# Antibody variants against Flavobacteriales ribosomal protein L24

A methionine ends the sequence of this target, 50S ribosomal protein L24 from Flavobacteriales, and the starting antibody Fv gathered its second and third heavy-chain loops around it. All structures and binding changes described here were predicted by computation, not observed in an experiment.

Target sequence: MSTIIIGNIHENIKCESFKDPETGRIRVRPLKGQGLPTNLLIECSSKERMAHLEGTKFITENVKVCKKTDGRVYLRAKDQKITKIM

Starting design: VH: QVQLQQSGPRLVRPSQTLSLTCAISGDSITNEDFAWSWIRQSPSRGLEWLGRTHYYIIWSNDYAVSVKSRITVNPDTSRNQFTLQLNSVTPEDTALYYCARQDIVRLFLDIWGQGTLVTVSS VL: QSALTQPASVSGSPGQSITISCTGTSSDVGFGTLVSWYQQHPDKAPKVLLYEVSKRASGVSSRFSGSKSGNTASLTISGLQAEDQADYHCSSYTKSGTLVFGGGTKLTVL

A model of the two together, with the target as the first chain:
């Protein structure tokens, strides 16, 4: 597990969609093995993640480590963009 | 140790369906960390990725644009194998065919079958 | 005709460095960092050398290195050895989640 620093940018992060068991919404998380905790959510285009089946693999140009006003850490995809790769 | 063993006919007549099988040992076809691909190689076109199947919750398939109207890749979980079916073949489909395992994070083909030379000829 | 362009052949002498290019488009090589390189000896299946442009696969010599600029990726082999004589293939993911290959380059070690 690598160090997470607010404001850091991570290039070319591969990610996957999954169904949030609490809300039923489709969310996106980084794939393992890229130096990011897989429990962080990626803020990205709702249209794009909903256009594909659950479990679709995507790539981001980059993600920025962000923090909500309530203190929750998340990842923001550049331009909200994810691109299907598998 | 993971191995891929190919089988299938080596001669197919034009307009028929080319069918090949790839048997997996040492890993499971439902291992979500890997996808299972077919690739072919010819002197005129080099290596050509044809398609893959991947299990994550459900099966998903992706196919190369050039063949997607004619190709099917089918997993068989009971036999731990996957097949290539390519319909309506022509002599231009003559090639050395490979199956391969694909790492879903690193996106490269890490384990390849032995290759099957398929000739499409009258 | 392949989706990615490589020179048909290159040659070098033992101990020298050589570079093989792989040119595509903004929709493949120019898209992200999803370029891989494979080595293929006669009558053998390809073997991955590099992935994500410049990362070496397990057990691959540091003599193999990779780079990318715009729509062109490059494989460099330093300290050329007789065993490096083989075909070399580049591949890239595309924006649509498909995989495309170059036409291959035959490396001759003289």
């Amino acid at each position: 597990m690598s160090t997470i620093i607010i404001g850091n940018i991570h290039e070319n992060i591969k990610c996957e969609s999954f169904k949030d068991p609490e809300t039923g919404r489709i969310r996106v998380r980084p794939l393992k093995g890229q130096g990011l905790p897989t429990n962080l959510l990626i803020e990205c285009s709702s249209k794009e993640r909903m256009a594909h089946l659950e479990g679709t693999k995507f790539i981001t140009e980059n993600v920025k480590v962000c923090k909500k006003t309530d203190g929750r850490v998340y990842l923001r995809a550049k331009d909200q963009k994810i691109t299907k790769i598998m | 140790q993971v191995q891929l063993q190919q089988s299938g006919p080596r001669l197919v007549r034009p307009s028929q369906t080319l069918s090949l099988t790839c048997a997996i040992s040492g890993d499971s076809i439902t291992n979500e960390d890997f996808a299972w691909s077919w690739i072919r190689q010819s002197p005129s076109r080099g290596l050509e990725w044809l398609g893959r199947t991947h299990y994550y919750i459900i099966w998903s398939n992706d196919y190369a644009v050039s063949v997607k109207s004619r190709i099917t890749v089918n997993p068989d979980t009971s036999r731990n194998q996957f097949t290539l079916q390519l319909n309506s073949v022509t002599p231009e489909d003559t090639a050395l065919y490979y199956c391969a395992r694909q790492d879903i994070v690193r996106l490269f083909l890490d384990i390849w079958g032995q290759g099957t030379l398929v000739t499409v000829s009258s | 005709q392949s989706a990615l362009t490589q020179p048909a052949s290159v040659s070098g002498s033992p101990g020298q460095s050589i570079t093989i290019s792989c040119t595509g488009t903004s929709s493949d090589v120019g898209f992200g960092t999803l370029v891989s390189w494979y080595q293929q000896h006669p009558d053998k299946a390809p073997k991955v050398l590099l992935y994500e442009v410049s990362k070496r696969a397990s057990g691959v010599s540091s003599r193999f290195s990779g780079s990318k600029s715009g729509n062109t990726a490059s494989l460099t082999i330093s300290g050329l050895q007789a065993e490096d004589q083989a075909d070399y293939h580049c591949s890239s993911y595309t924006k649509s989640g498909t995989l495309v290959f170059g036409g291959g380059t035959k490396l001759t070690v003289l």

The prefixes H: and L: mark the antibody's heavy and light chains, and unprefixed residues belong to the target. Numbering is sequential along each chain.

## Trial 1: H:H54D + L:S96L

Swapping in H:H54D + L:S96L left a far weaker predicted binder than the start. H:H54 had rested against M86, while L:S96 had no lasting contact. The variant could not be placed reliably. A carboxylate may suit methionine poorly, but neither change was tested alone.

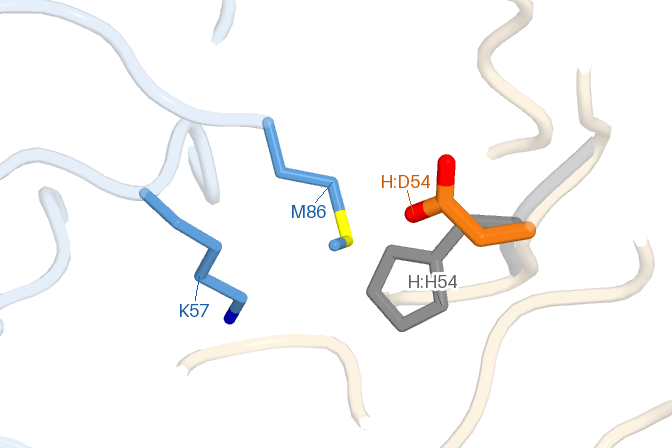
H:H54D laid onto the earlier pose, with the old side chain gray, the new one orange, and target residues K57 and M86 blue. These views use one predicted model apiece and draw its polar contacts as dashes; some don't hold up in repeat predictions, and the text doesn't count them.

## Trial 2: H:R52H + H:L107Y

All told, H:R52H + H:L107Y was predicted to bind far more weakly than the start. H:R52 had hydrogen-bonded to the I85 backbone and touched M86, and H:L107 had met I85. No dependable pose emerged. Histidine may have lacked reach, or tyrosine may have crowded the site.

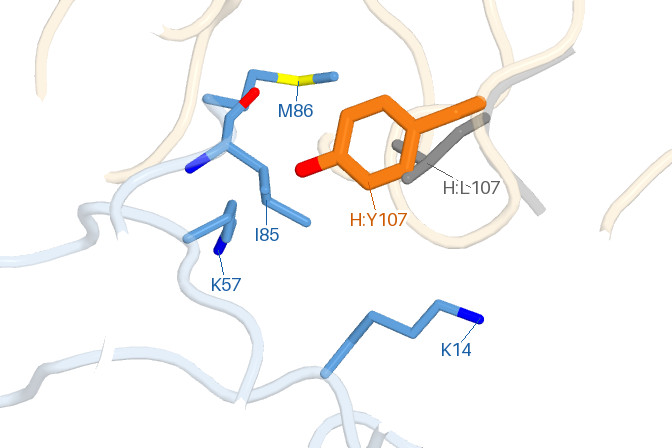
H:L107Y laid onto the earlier pose, with K14, K57, I85 and M86.

## Trial 3: H:I58R

Following H:I58R, the modelled complex was far more stable, and this variant became the running best. Isoleucine in CDR-H2 had only grazed L53. Arginine lay against it and hydrogen-bonded to the E54 backbone. Its long stem and polar tip probably bridged a gap that isoleucine could not.

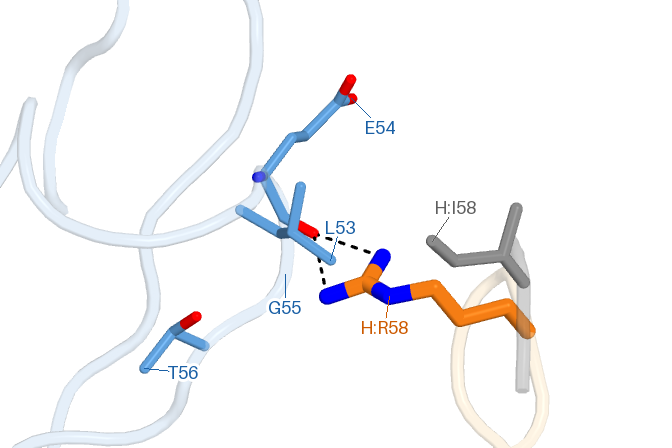
H:I58R with L53, E54, G55 and T56.

## Trial 4: L:T33H

L:T33H had no appreciable effect on predicted binding and was set aside. Like threonine, histidine touched and hydrogen-bonded to N12, now through its own backbone, which suggests an even exchange in CDR-L1. L:Y93 gained a hydrogen bond to the I85 backbone without evident benefit.

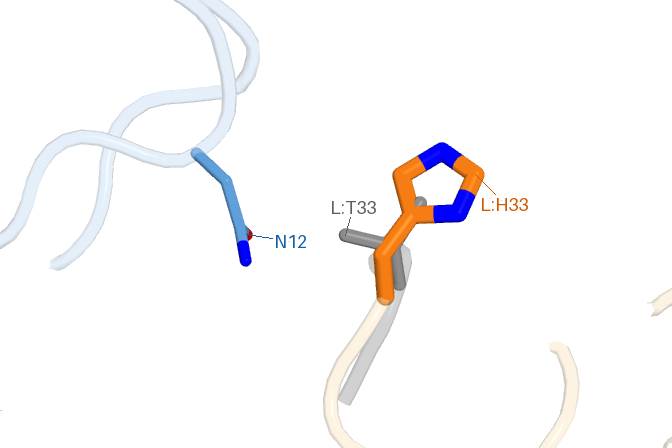
L:T33H beside N12.

## Trial 5: H:H54Y + H:I57Y

The H:H54Y + H:I57Y variant looked, in the model, like a far worse binder than the running best. The original residues had contacted M86 and E54 respectively, and the variant's placement was uncertain. Larger rings may have overfilled the space beside CDR-H2. Both replacements of H:H54 fared badly, though each came with another change.

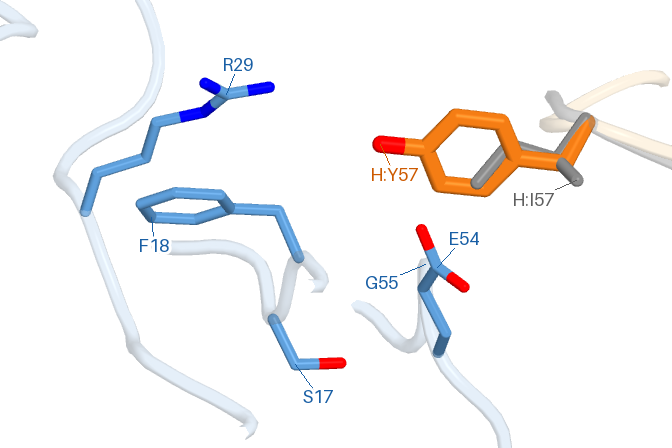
H:I57Y laid onto the earlier pose, with S17, F18, R29, E54 and G55.

## Trial 6: H:I57L + H:Q102L

Swapping in H:I57L + H:Q102L gave a stronger predicted binder, and both changes were kept. H:L57 still leaned on E54, and H:L102 in CDR-H3 only brushed M86, as glutamine had. L:Y93 gained a hydrogen bond to the I85 backbone, while H:L107 loosened from I85. These contacts did not clearly explain the gain.

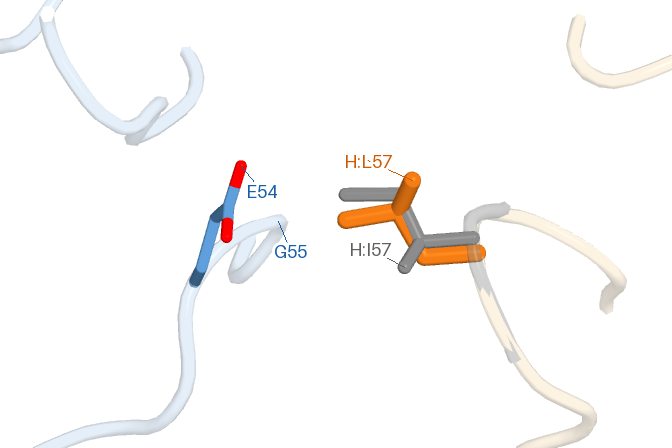
H:I57L with E54 and G55.

## Trial 7: H:I104V + L:E52D

Overall, H:I104V + L:E52D was computed to bind far more weakly than the running best. Valine retained M86 and added K57, and aspartate preserved the salt bridge to K14. Elsewhere, H:D62 paired with K84, but L:Y93 lost its hold on I85 and H:Y56 left K57. Keeping contacts with shorter side chains may have shifted the whole Fv.

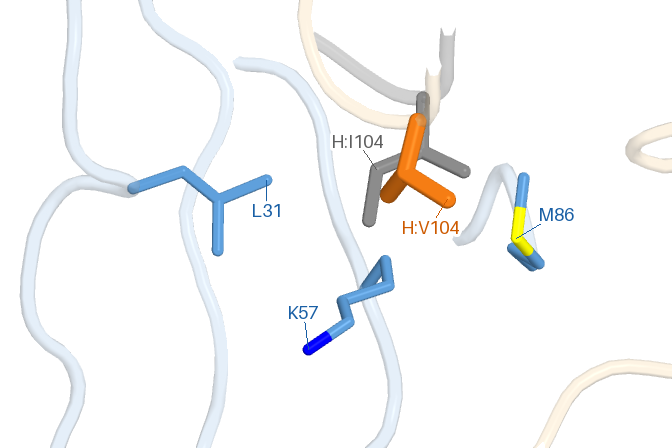
H:I104V with L31, K57 and M86.

## Trial 8: H:R106F + L:T33N

Following H:R106F + L:T33N, the predicted complex was more stable, and both changes joined the running best. Arginine had skimmed G33, and phenylalanine lightly touched K14 as well. Asparagine gave up threonine's hydrogen bond and close contact with N12, and H:R52 lost its bond to the I85 backbone. The contacts offered little explanation, although removing a positive charge near K14 may have helped.

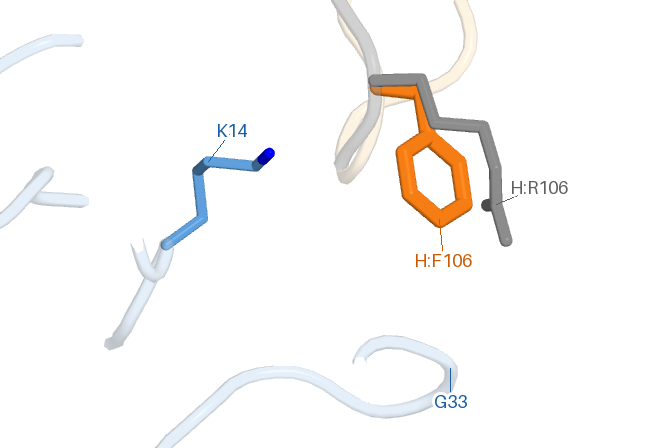
H:R106F with K14 and G33.

## Trial 9: H:I104V

H:I104V alone was about neutral for predicted binding and was not kept. Valine again held M86 and added K57, which H:Y56 lost. This pointed to L:E52D as the likelier liability in trial 7, though the background had since changed. Glutamate's extra reach toward K14 may matter.

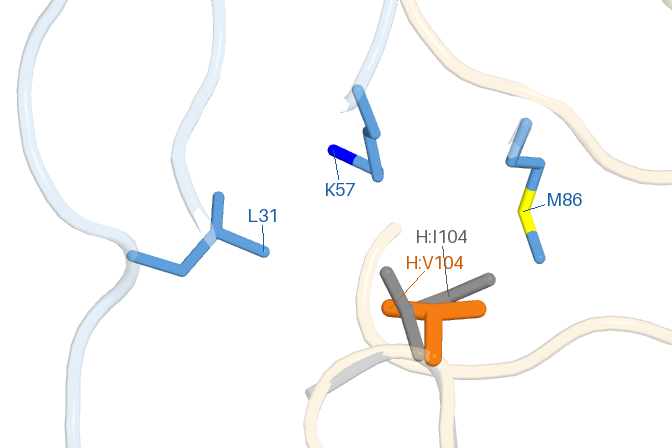
H:I104V beside L31, K57 and M86.

## Trial 10: L:F31V + L:G97E

The L:F31V + L:G97E variant looked like a worse binder than the running best in the prediction. Phenylalanine had covered I59, T83 and I85, none of which valine held. Glutamate in CDR-L3 lay against K84 and I85 and formed a salt bridge with K84. Losing the aromatic cover probably outweighed these additions.

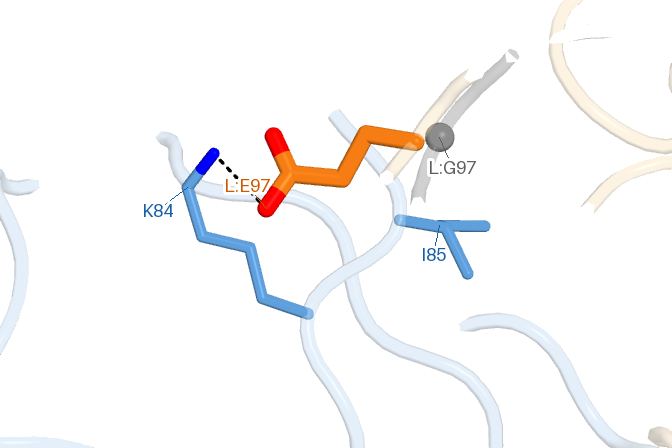
L:G97E with K84 and I85.

## Trial 11: H:L107M + L:G97I

Swapping in H:L107M + L:G97I left an about equally good predicted binder, so the running best stood. Methionine firmed up leucine's faint contacts with I85 and M86, and isoleucine reached K84 and I85. H:F106 settled against K14, while H:V105 lost its backbone hydrogen bond there. The added packing brought no net benefit.

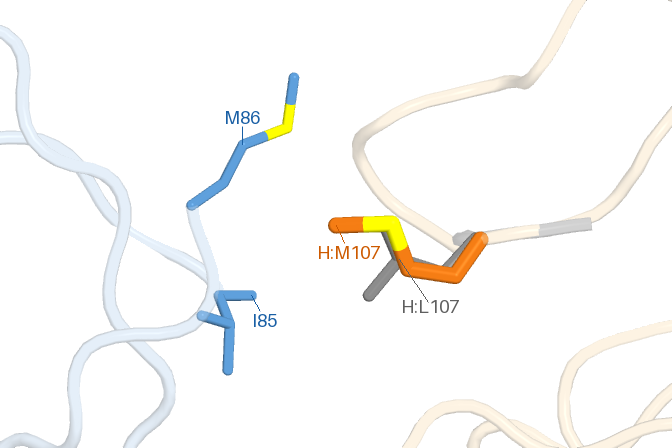
H:L107M with I85 and M86.

## Trial 12: H:Y56K + L:G32R

On balance, H:Y56K + L:G32R was expected to bind much as the running best did, and was dropped. Tyrosine had hydrogen-bonded to E16 and R29 and lain against E16, G55 and K57. Lysine kept G55 and paired with E16, but sat near the positive R29 and K57. Arginine added packing with N12, I59 and E61, while L:F31 lost I85. Gains and penalties may have cancelled.

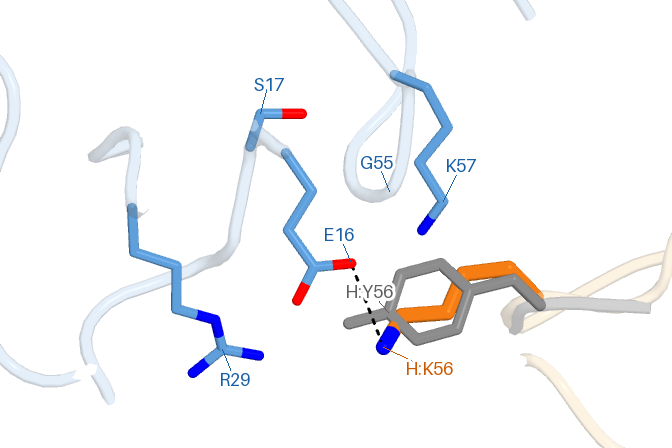
H:Y56K with E16, S17, R29, G55 and K57.

## Trial 13: H:Y56M

Following H:Y56M, the modelled complex was about equally stable, and tyrosine stayed. Methionine retained only the G55 contact. The hydrogen bonds to E16 and R29 thus seemed dispensable, perhaps because water can satisfy those charged groups as well.

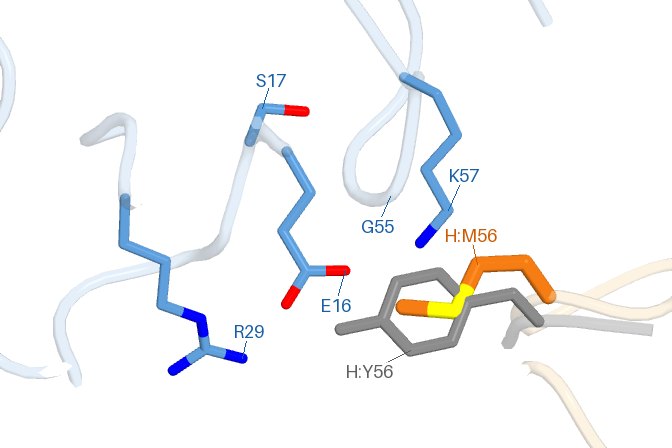
H:Y56M with E16, S17, R29, G55 and K57.

## Trial 14: H:L57G + H:L109F

H:L57G + H:L109F was unfavorable for predicted binding and was discarded. Glycine lost the contact with E54, while neither H:L109 nor H:F109 steadily touched the target. Lost packing or a floppier CDR-H2 could explain this, though an indirect effect of phenylalanine remained possible.

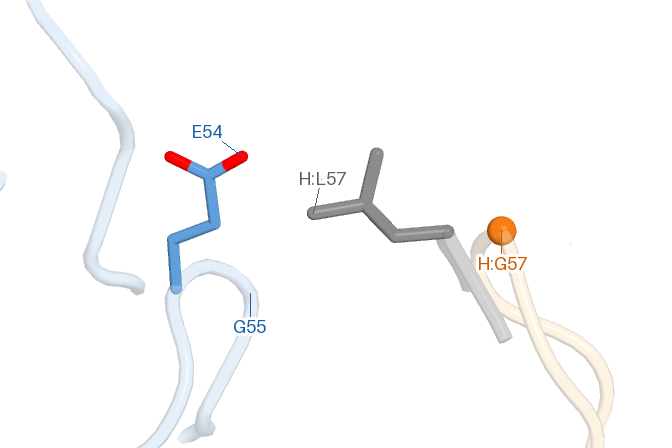
H:L57G with E54 and G55.

## Trial 15: H:I29V + L:G32K

As modelled, H:I29V + L:G32K looked like neither a better nor a worse binder than the running best, and was not adopted. The heavy-chain position stayed off the interface. Where glycine had grazed N12, lysine met N12 and I59 and formed a salt bridge with E61. L:F31 lost I59, so lysine may partly have displaced an existing contact.

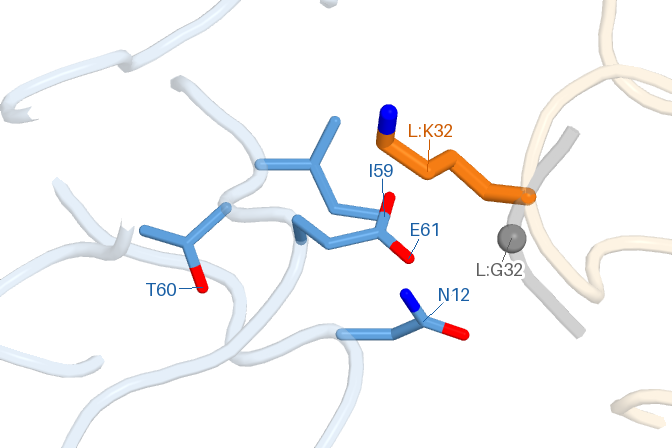
L:G32K with N12, I59, T60 and E61.

## The final design and what the target favors

The best design came from trial 8 and carried H:I57L + H:I58R + H:Q102L + H:R106F + L:T33N. It was predicted to bind far better than the start, with a confidently modelled interface.

Final design: VH: QVQLQQSGPRLVRPSQTLSLTCAISGDSITNEDFAWSWIRQSPSRGLEWLGRTHYYLRWSNDYAVSVKSRITVNPDTSRNQFTLQLNSVTPEDTALYYCARLDIVFLFLDIWGQGTLVTVSS VL: QSALTQPASVSGSPGQSITISCTGTSSDVGFGNLVSWYQQHPDKAPKVLLYEVSKRASGVSSRFSGSKSGNTASLTISGLQAEDQADYHCSSYTKSGTLVFGGGTKLTVL

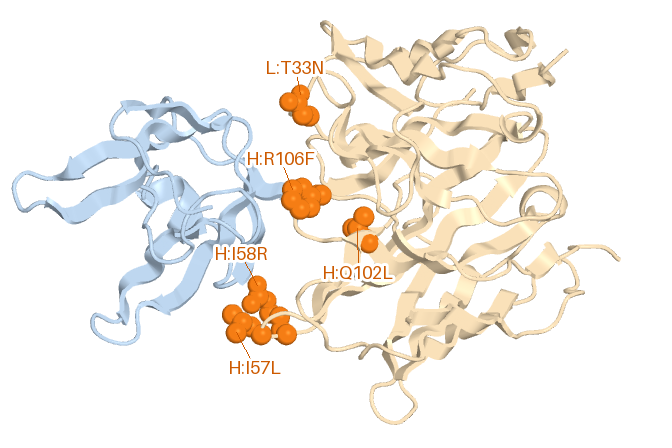
The final complex, with the target pale blue, the binder pale orange, and side chains that differ from the start as orange spheres.

The predictions favored a binder that enclosed the target's last strand, with H:R52, H:H54 and a branched aliphatic residue such as H:I104 around M86, and the aromatic L:F31 and L:Y93 over I85. The clearest single gain came from H:R58, a long hydrogen-bond donor reaching L53 and the E54 backbone, beside the aliphatic H:L57 on E54. The acidic H:D33 and L:E52 met K32 and K14, and H:V105 covered L31 and Q34, although H:D33 and H:V105 were never varied. H:L57, H:L102, H:F106 and L:N33 were favored only within pairs.

The predictions argued against shortening L:E52, shrinking L:F31, replacing H:R52 or H:H54, putting tyrosine in place of H:L107, or putting glycine or tyrosine in place of H:L57, though each warning rested on paired changes. Extra contacts from replacing L:G32 or L:G97 brought no net predicted gain in the combinations tried.